# Substitutions in an antibody Fv against an actinomycete PPC domain protein

The target was a PPC domain-containing protein from Actinomycetes: MHTTLQNSGPQRDYTVVFDPGEEVVQGLADFARQEELGPASFAAIGGFHGVEIGFYNIDTRGFDHIPFPYDQAEVLSLIGDISPGEDGPTVHGHVVLGCPDGAARGGHLLRGTIRPILIVTVEEMSHAVPSHH

The starting Fv, numbered sequentially along each chain, was: VH: DVQLQESGPSLVKPSQTLSLTCSVTGDSVTNLHLSWIRKFPGNRLEYMGFVDKEGETYYNPSLKSRISITRDTSKNQYYLDLNSVTTEDTATYYCANRTLSYWGQGTLVTVSA VL: DIVLTQSPATLSVTPGNSVSLSCRASQSVGIQLHWYQQKSHESPRLLIKYVPYKASGIPSRFSGSGSGTDFTLSINSVETEDFGMYFCQQQSQFPWTFGGGTKLEIK

Predicted structure:
């Protein structure tokens, strides 16, 4: 994982580049902890080799795992936020994945293993983003 | 663990430049975002400015062109220079990280003729 | 600049009792409000980073609440090591600013 501070201002902007085999949810949480990042938003494109996505079930207040039948996925869109939490930074992302047949599937990103690359832009925000529970 | 230690003169004459050093151990200044804070008599705290890990600086507008924060990456130190001081610059000066989660011990600087 | 107004300026309390310290911002800071403790001859110590989240190693008797412009630091069952100065600090708009402080002292 390689990070570049693009704008250092009072509110920071970063580019975070993930290497093959790294995991994006934990990786963004680790990055935010190391940088002592305030509330932030992010957007990404790239690829996964191994992905877990979920659907938030309002009735159970939990995630239903959505099957993803392919080893490889195009990350057409990954958008989310990083917020302070009780046990450190919490990463919340929604993803649209391109499948080998050209279909799109998506959901709440639970885990994503990078291949060949994922490029994430991260922007620190002036005000807190509401918690997503 | 990152540790910060201030050093420099305890007495500076009016109109001179106040110059302080912060020695950093436990990580490189090129990985850290580092700041200077001061506490005036009467318990008023002021965030003076910071230098990011890329070396870019951001200063409190109240200090404008009087303040300079610089680094020496080979010594793993960063510095505060405050120009044209007056007795109103008498304070305890702290080095800290940008977000103020860890602080140096502080050093009292008195500006007096 | 965002002005943080802390009240009261001094709070006298008998150990074992609970207290609340107020911090009011001149405009909204969301949850980007932090609390510090400073005892005599010591550096400030981070208590709360992004209300209400406590920093590592901070006793459970400390808690923070509020959002926007009105914030409270609560100390349940004050202990003798808790006496000293308490400051709020905002990081929503640069320059980041501190409140004037509340002195917590033994009654």
């Amino acid at each position: 994982m390689h990070t570049t501070l693009q704008n250092s201002g009072p509110q920071r902007d970063y580019t975070v580049v993930f290497d093959p085999g790294e995991e994006v949810v934990q990786g963004l949480a680790d990055f935010a902890r190391q940088e002592e990042l305030g509330p932030a938003s992010f957007a990404a494109i790239g690829g996964f080799h191994g992905v877990e996505i979920g659907f938030y079930n309002i009735d159970t207040r939990g995630f239903d795992h959505i099957p993803f039948p392919y080893d490889q996925a195009e990350v057409l869109s990954l958008i989310g936020d990083i917020s302070p939490g009780e046990d450190g930074p919490t990463v919340h992302g929604h993803v649209v994945l391109g499948c080998p047949d050209g279909a799109a599937r998506g959901g709440h990103l639970l885990r994503g293993t990078i291949r060949p690359i994922l490029i994430v832009t991260v922007e620190e925000m002036s005000h807190a983003v509401p918690s997503h529970h | 663990d990152v540790q910060l230690q201030e050093s420099g003169p305890s007495l500076v004459k009016p109109s001179q430049t106040l110059s302080l050093t912060c020695s950093v151990t436990g990580d490189s200044v090129t990985n850290l975002h580092l700041s200077w804070i001061r506490k005036f008599p009467g318990n008023r705290l002021e965030y003076m400015g910071f230098v990011d890990k890329e070396g870019e600086t951001y200063y409190n507008p109240s200090l404008k062109s009087r303040i300079s924060i610089t680094r020496d990456t080979s010594k793993n130190q960063y510095y505060l220079d405050l120009n044209s001081v007056t007795t109103e610059d008498t304070a305890t000066y702290y080095c800290a990280n940008r977000t103020l989660s860890y602080w140096g011990q502080g050093t009292l600087v008195t500006v007096s003729a | 600049d965002i002005v943080l107004t802390q009240s009261p300026a001094t709070l006298s309390v008998t150990p074992g009792n609970s207290v609340s310290l107020s911090c009011r911002a001149s405009q909204s800071v969301g949850i980007q409000l932090h609390w510090y403790q400073q005892k005599s001859h010591e550096s400030p110590r981070l208590l709360i980073k992004y209300v209400p989240y406590k920093a590592s190693g901070i006793p459970s008797r400390f808690s923070g609440s509020g959002s926007g412009t009105d914030f409270t630091l609560s100390i349940n069952s004050v202990e003798t090591e808790d006496f000293g100065m308490y400051f709020c600090q905002q990081q929503s708009q640069f320059p980041w600013t501190f409140g004037g402080g509340t002195k917590l002292e033994i009654k």

Every structure and effect on binding described here was computed, not measured.

## Step 1: heavy E54G

Heavy Glu54, in CDR-H2, had no steady contact with the target. Replacing it with glycine left predicted affinity essentially unchanged. Gly54 made no steady contact either, suggesting that the acidic side chain had contributed little. The starting Fv remained the working design.

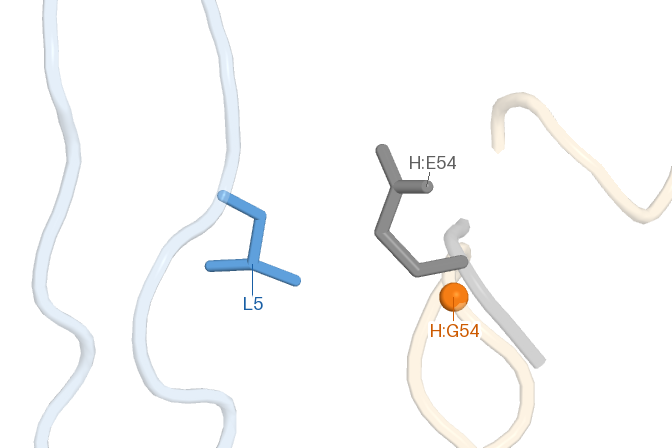
Heavy E54G is shown near target Leu5, with the old side chain in gray, the new residue in orange and the target in blue. Only one of the repeated predictions is pictured each time, with dashes for its possible hydrogen bonds; only those that persist from model to model count as bonds in the text.

## Step 2: heavy K53L

Heavy Lys53, also in CDR-H2, lay against target Leu5 and formed a salt bridge with target Glu35. The leucine variant ranked about the same and was not kept.

Leu53 only grazed target Gln34 and Glu35. Heavy Ser101 and light Lys49 lost their bonds to target Glu36, but heavy Asn97 and Thr99 gained contacts there, and heavy His33 packed against Glu35. These gains may have offset the losses.

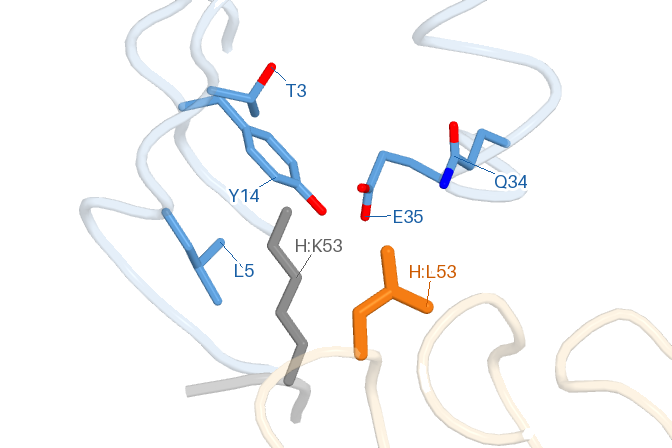
Heavy K53L is shown with target Thr3, Leu5, Tyr14, Gln34 and Glu35.

## Step 3: heavy H33K + light W96M

Heavy His33 in CDR-H1 hydrogen-bonded to target Glu35, and light Trp96 in CDR-L3 rested on target Pro10. With both replaced, predicted affinity decreased, and the pair was discarded.

The variant could not be placed reliably on the target. Lysine complements glutamate in charge but may not reproduce the geometry of a histidine hydrogen bond, and methionine offers proline no flat ring. Either change could have been responsible.

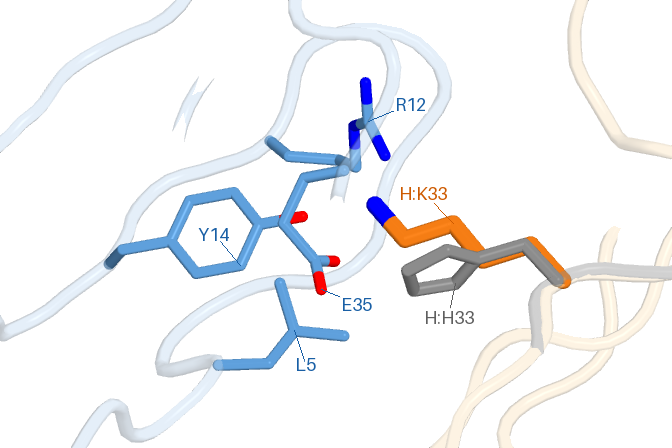
Heavy H33K, overlaid on the earlier design's pose, is shown with target Leu5, Arg12, Tyr14 and Glu35.

## Step 4: heavy R98H + light Y53F

Heavy Arg98 in CDR-H3 hydrogen-bonded to the backbone of target Gly9 and Pro10, formed a salt bridge with Glu124, and packed against Arg12 despite their like charges. Light Tyr53 in CDR-L2 covered target Pro84, Gly85 and Glu86. The double variant ranked lower and was set aside.

Its pose was uncertain. Histidine, shorter and mostly neutral, probably could not span arginine's partners, although the loss of the tyrosine hydroxyl may also have mattered.

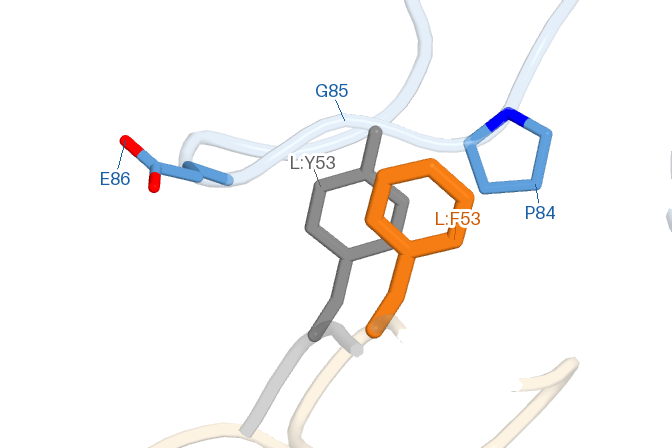
Light Y53F is shown with target Pro84, Gly85 and Glu86.

## Step 5: heavy Y58H + light Y50E

Heavy Tyr58 in CDR-H2 hydrogen-bonded to target Ser8 and leaned on Pro10. Light Tyr50 in CDR-L2 lay across target Gly38, Pro39 and Pro84. The predicted effect of replacing them was strongly negative, so both tyrosines stayed.

No dependable pose emerged. Glycine and proline present surfaces well suited to an aromatic ring, and a glutamate buried there would pay to shed its water with no charged partner in return. The smaller ring at heavy 58 may have added to the cost.

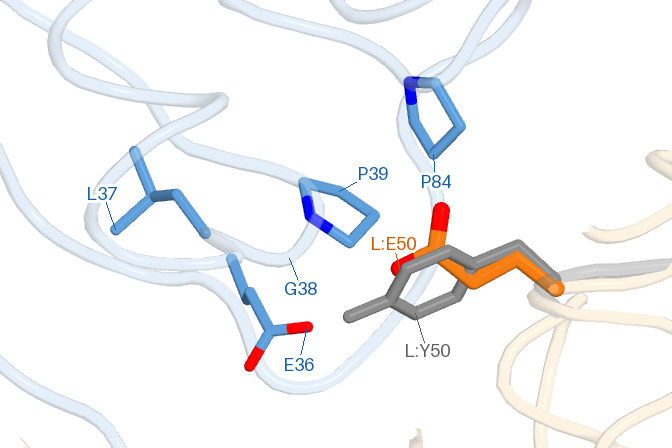
Light Y50E, overlaid on the earlier design's pose, is shown with target Glu36, Leu37, Gly38, Pro39 and Pro84.

## Step 6: heavy Y58A + heavy R98Y

Heavy Tyr58 and Arg98 both engaged the target loop around Pro10, and the arginine also reached Arg12 and Glu124. This variant was a far poorer predicted binder and was dropped.

Its placement was unresolved. Alanine removes both ring and hydroxyl, while tyrosine cannot supply arginine's charge, so the loop plausibly lost support from both residues at once.

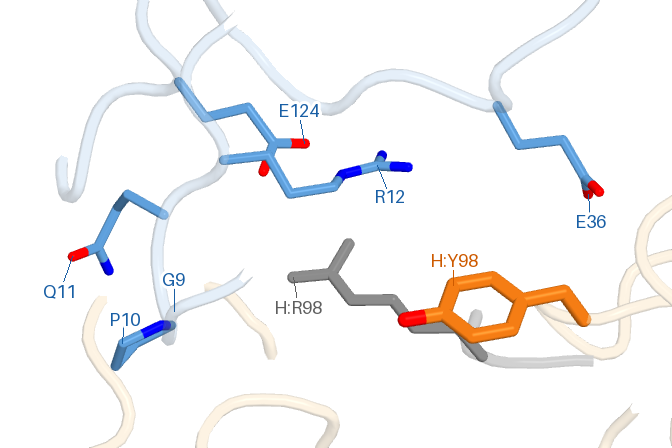
Heavy R98Y is shown with target Gly9, Pro10, Gln11, Arg12, Glu36 and Glu124.

## Step 7: light S28N + light Y53E

Light Ser28 in CDR-L1 just brushed target His127, whereas light Tyr53 packed along target Pro84 to Glu86. The modelled interaction got weaker, and neither substitution was retained.

Without a trustworthy pose, the cause could only be inferred. Glutamate at light 53 removed a ring and would bring negative charge close to target Glu86, making it the likelier source of the decline.

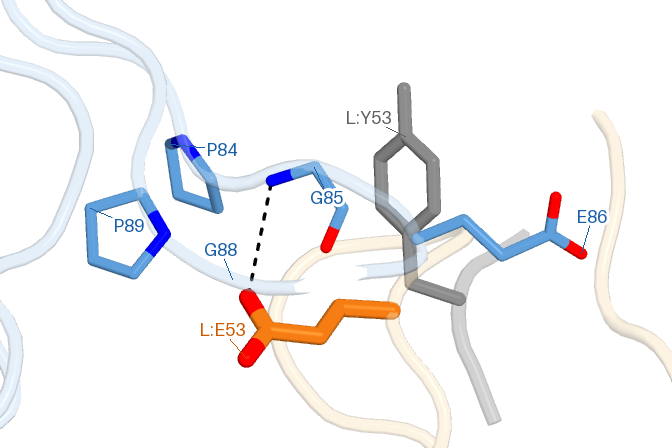
Light Y53E is shown with target Pro84, Gly85, Glu86, Gly88 and Pro89.

## Step 8: heavy Y58I + light S28R + light I31T + light Y50Q

Heavy Tyr58 contacted target Ser8 and Pro10, and light Tyr50 covered target Gly38, Pro39 and Pro84. In CDR-L1, light Ser28 and Ile31 made glancing contact with target His127 and Pro84, respectively. Predicted affinity decreased sharply, leaving the working design as it was.

The complex could not be modelled with confidence. As in step 5, both tyrosines were gone, this time without an added negative charge. That pointed toward lost aromatic packing, though no substitution was isolated.

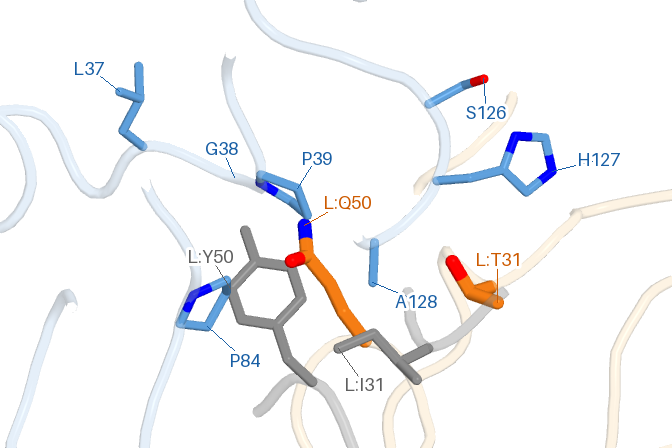
Light Y50Q + light I31T is shown with target Leu37, Gly38, Pro39, Pro84, Ser126, His127 and Ala128.

## Step 9: light F94Y

Light Phe94 in CDR-L3 packed against target Pro10. With tyrosine in its place, the Fv ranked higher and became the working design.

Tyr94 kept the Pro10 contact and extended it to Gly9, while the salt bridge between light Lys49 and target Glu36 disappeared. The hydroxyl made no evident hydrogen bond, so the benefit may have come from slightly broader coverage of the loop.

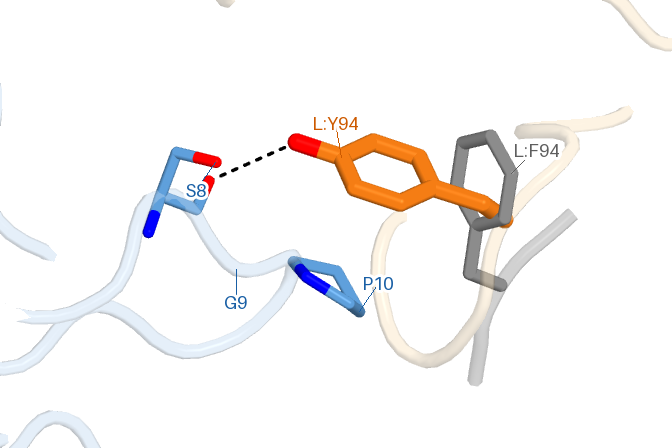
Light F94Y is shown with target Ser8, Gly9 and Pro10.

## Step 10: heavy E54Q + light Q32N

Heavy Glu54 lacked a steady partner, while light Gln32 in CDR-L1 hydrogen-bonded to the backbone of target Met125. Predicted affinity increased, and both substitutions were carried forward.

Gln54 packed against target Leu5 and hydrogen-bonded to its backbone. Heavy Asp52 also came to rest on Leu5, and heavy Arg98 gained a bond to the target Ser8 backbone. The shorter light Asn32 lost touch with the target. Since glycine at heavy 54 had been neutral, the amide's new contacts were a likelier explanation than removal of charge, though the two substitutions were not separated.

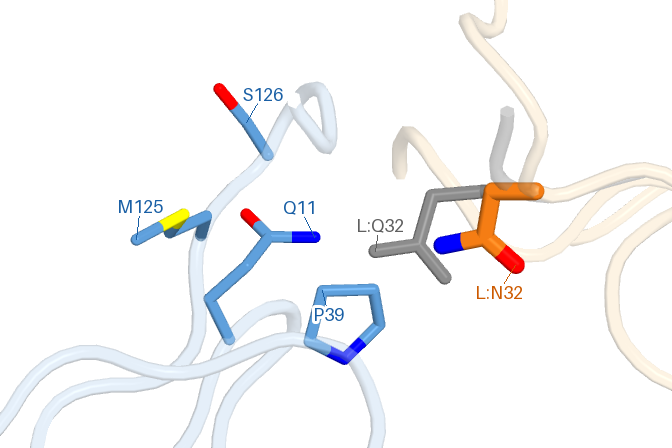
Light Q32N is shown with target Gln11, Pro39, Met125 and Ser126.

## Step 11: heavy D52N + heavy T99S + light N32H + light Q91S

Heavy Asp52 in CDR-H2 packed on target Leu5, and heavy Thr99 in CDR-H3 hydrogen-bonded to target Glu36. Light Asn32 had no steady contact, and light Gln91 in CDR-L3 skimmed target Gln11. The combined predicted effect was positive, and this variant became the working design.

Ser99 packed against Glu36 and bonded to it through both side chain and backbone. His32 restored the bond to the Met125 backbone, and the backbone of Ser91 bonded to Gln11. Heavy His33 and Lys53 gained packing on Glu35, as did heavy Asn97 on Glu36. In exchange, Asn52 only grazed Leu5, heavy Gln54 lost its Leu5 hydrogen bond, and heavy Arg98 lost its bonds to Ser8 and Pro10. The small serines may have let the loops settle closer, but the gain belonged to the set as a whole.

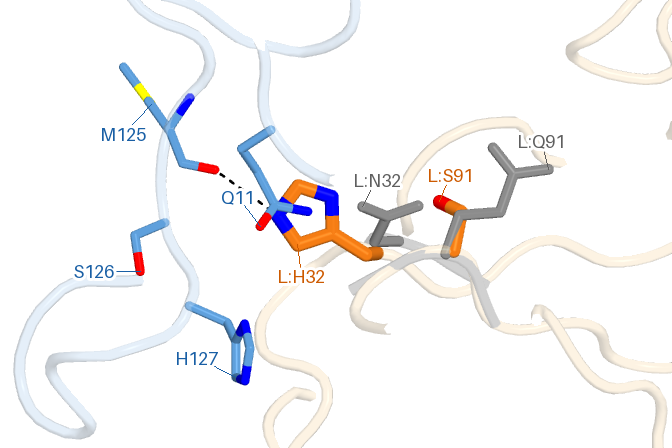
Light N32H + light Q91S is shown with target Gln11, Met125, Ser126 and His127.

## Step 12: light W96F

In the working design, light Trp96 now made only marginal contact with target Pro10. Phenylalanine left the ranking about level and was not adopted. Phe96 did pack against Pro10, suggesting that either aromatic ring could serve here.

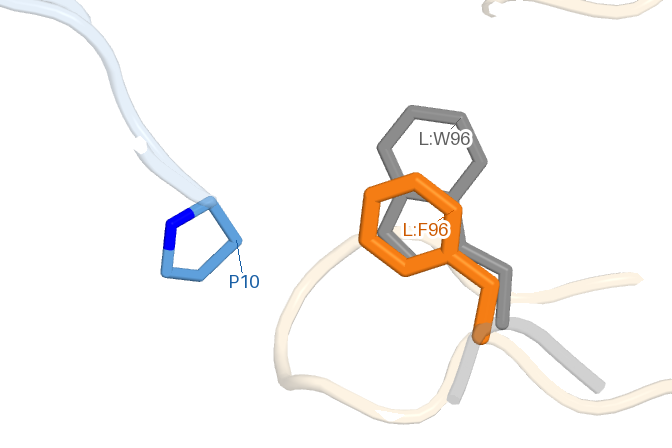
Light W96F is shown with target Pro10.

## Step 13: heavy E56L

Heavy Glu56 in CDR-H2 lightly touched target Leu5 and Ser8. With leucine, the modelled interaction was about as strong as before, so the glutamate stayed.

Leu56 merely brushed Leu5, and heavy His33 gained a hydrogen bond to the target Gln34 backbone. The position was probably too peripheral for a hydrophobic side chain to bury useful surface.

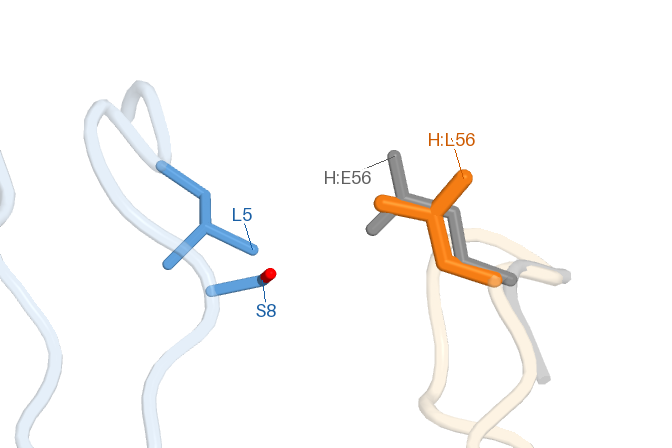
Heavy E56L is shown with target Leu5 and Ser8.

## Step 14: heavy N97L + light S56Y

Heavy Asn97 in CDR-H3 hydrogen-bonded to and packed against target Glu36, while light Ser56 in CDR-L2 grazed target Glu86. The variant ranked far lower and was not kept.

Leu97 still lay against Glu36 but could not hydrogen-bond through its side chain, and Tyr56 remained peripheral. Heavy Ser99 lost its backbone bond to Glu36, and heavy His33 and Lys53 lost their packing on Glu35. New contacts from heavy Ser101 to Glu36 and light His32 to target Ser126 did not compensate. A nonpolar group beside the carboxylate was the likelier cause, although it was not tested alone.

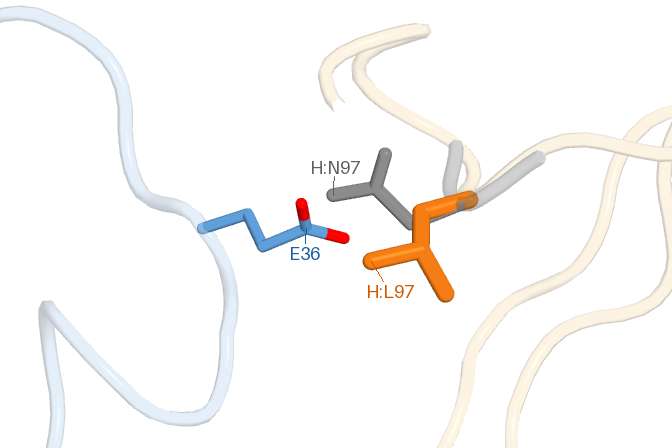
Heavy N97L is shown with target Glu36.

## The final design and what the target favors

The best design came from step 11 and ranked far higher than the start, with a moderately confident modelled interface. It carried heavy D52N + E54Q + T99S and light Q32H + Q91S + F94Y.

Its sequence was: VH: DVQLQESGPSLVKPSQTLSLTCSVTGDSVTNLHLSWIRKFPGNRLEYMGFVNKQGETYYNPSLKSRISITRDTSKNQYYLDLNSVTTEDTATYYCANRSLSYWGQGTLVTVSA VL: DIVLTQSPATLSVTPGNSVSLSCRASQSVGIHLHWYQQKSHESPRLLIKYVPYKASGIPSRFSGSGSGTDFTLSINSVETEDFGMYFCQQSSQYPWTFGGGTKLEIK

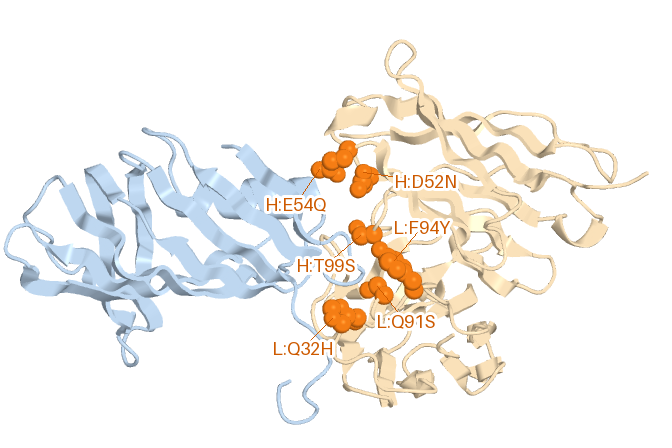
The final complex is shown with the target in pale blue, the Fv in pale orange and the side chains that differ from the start as orange spheres.

The predictions favored hydrogen-bond donors around the target's acidic pair: heavy His33 and Lys53 at Glu35, and heavy Asn97 and Ser99 at Glu36, with the lysine proving replaceable. They favored aromatic rings on the proline-bearing loops, with light Tyr50 over Gly38, Pro39 and Pro84, light Tyr53 on Pro84, and light Tyr94 on Pro10. Light Ile31 added nonpolar packing on Pro39. The backbones of light Ser91 and Ser92 bonded to target Gln11, and light His32 reached the backbone of target Met125.

On the evidence of combined substitutions, the predictions argued against replacing heavy Tyr58, or heavy Arg98 despite its closeness to target Arg12. They also disfavored acidic or amide side chains at light 50, glutamate at light 53, and a hydrophobic residue at heavy 97, where target Glu36 appeared to need a polar partner.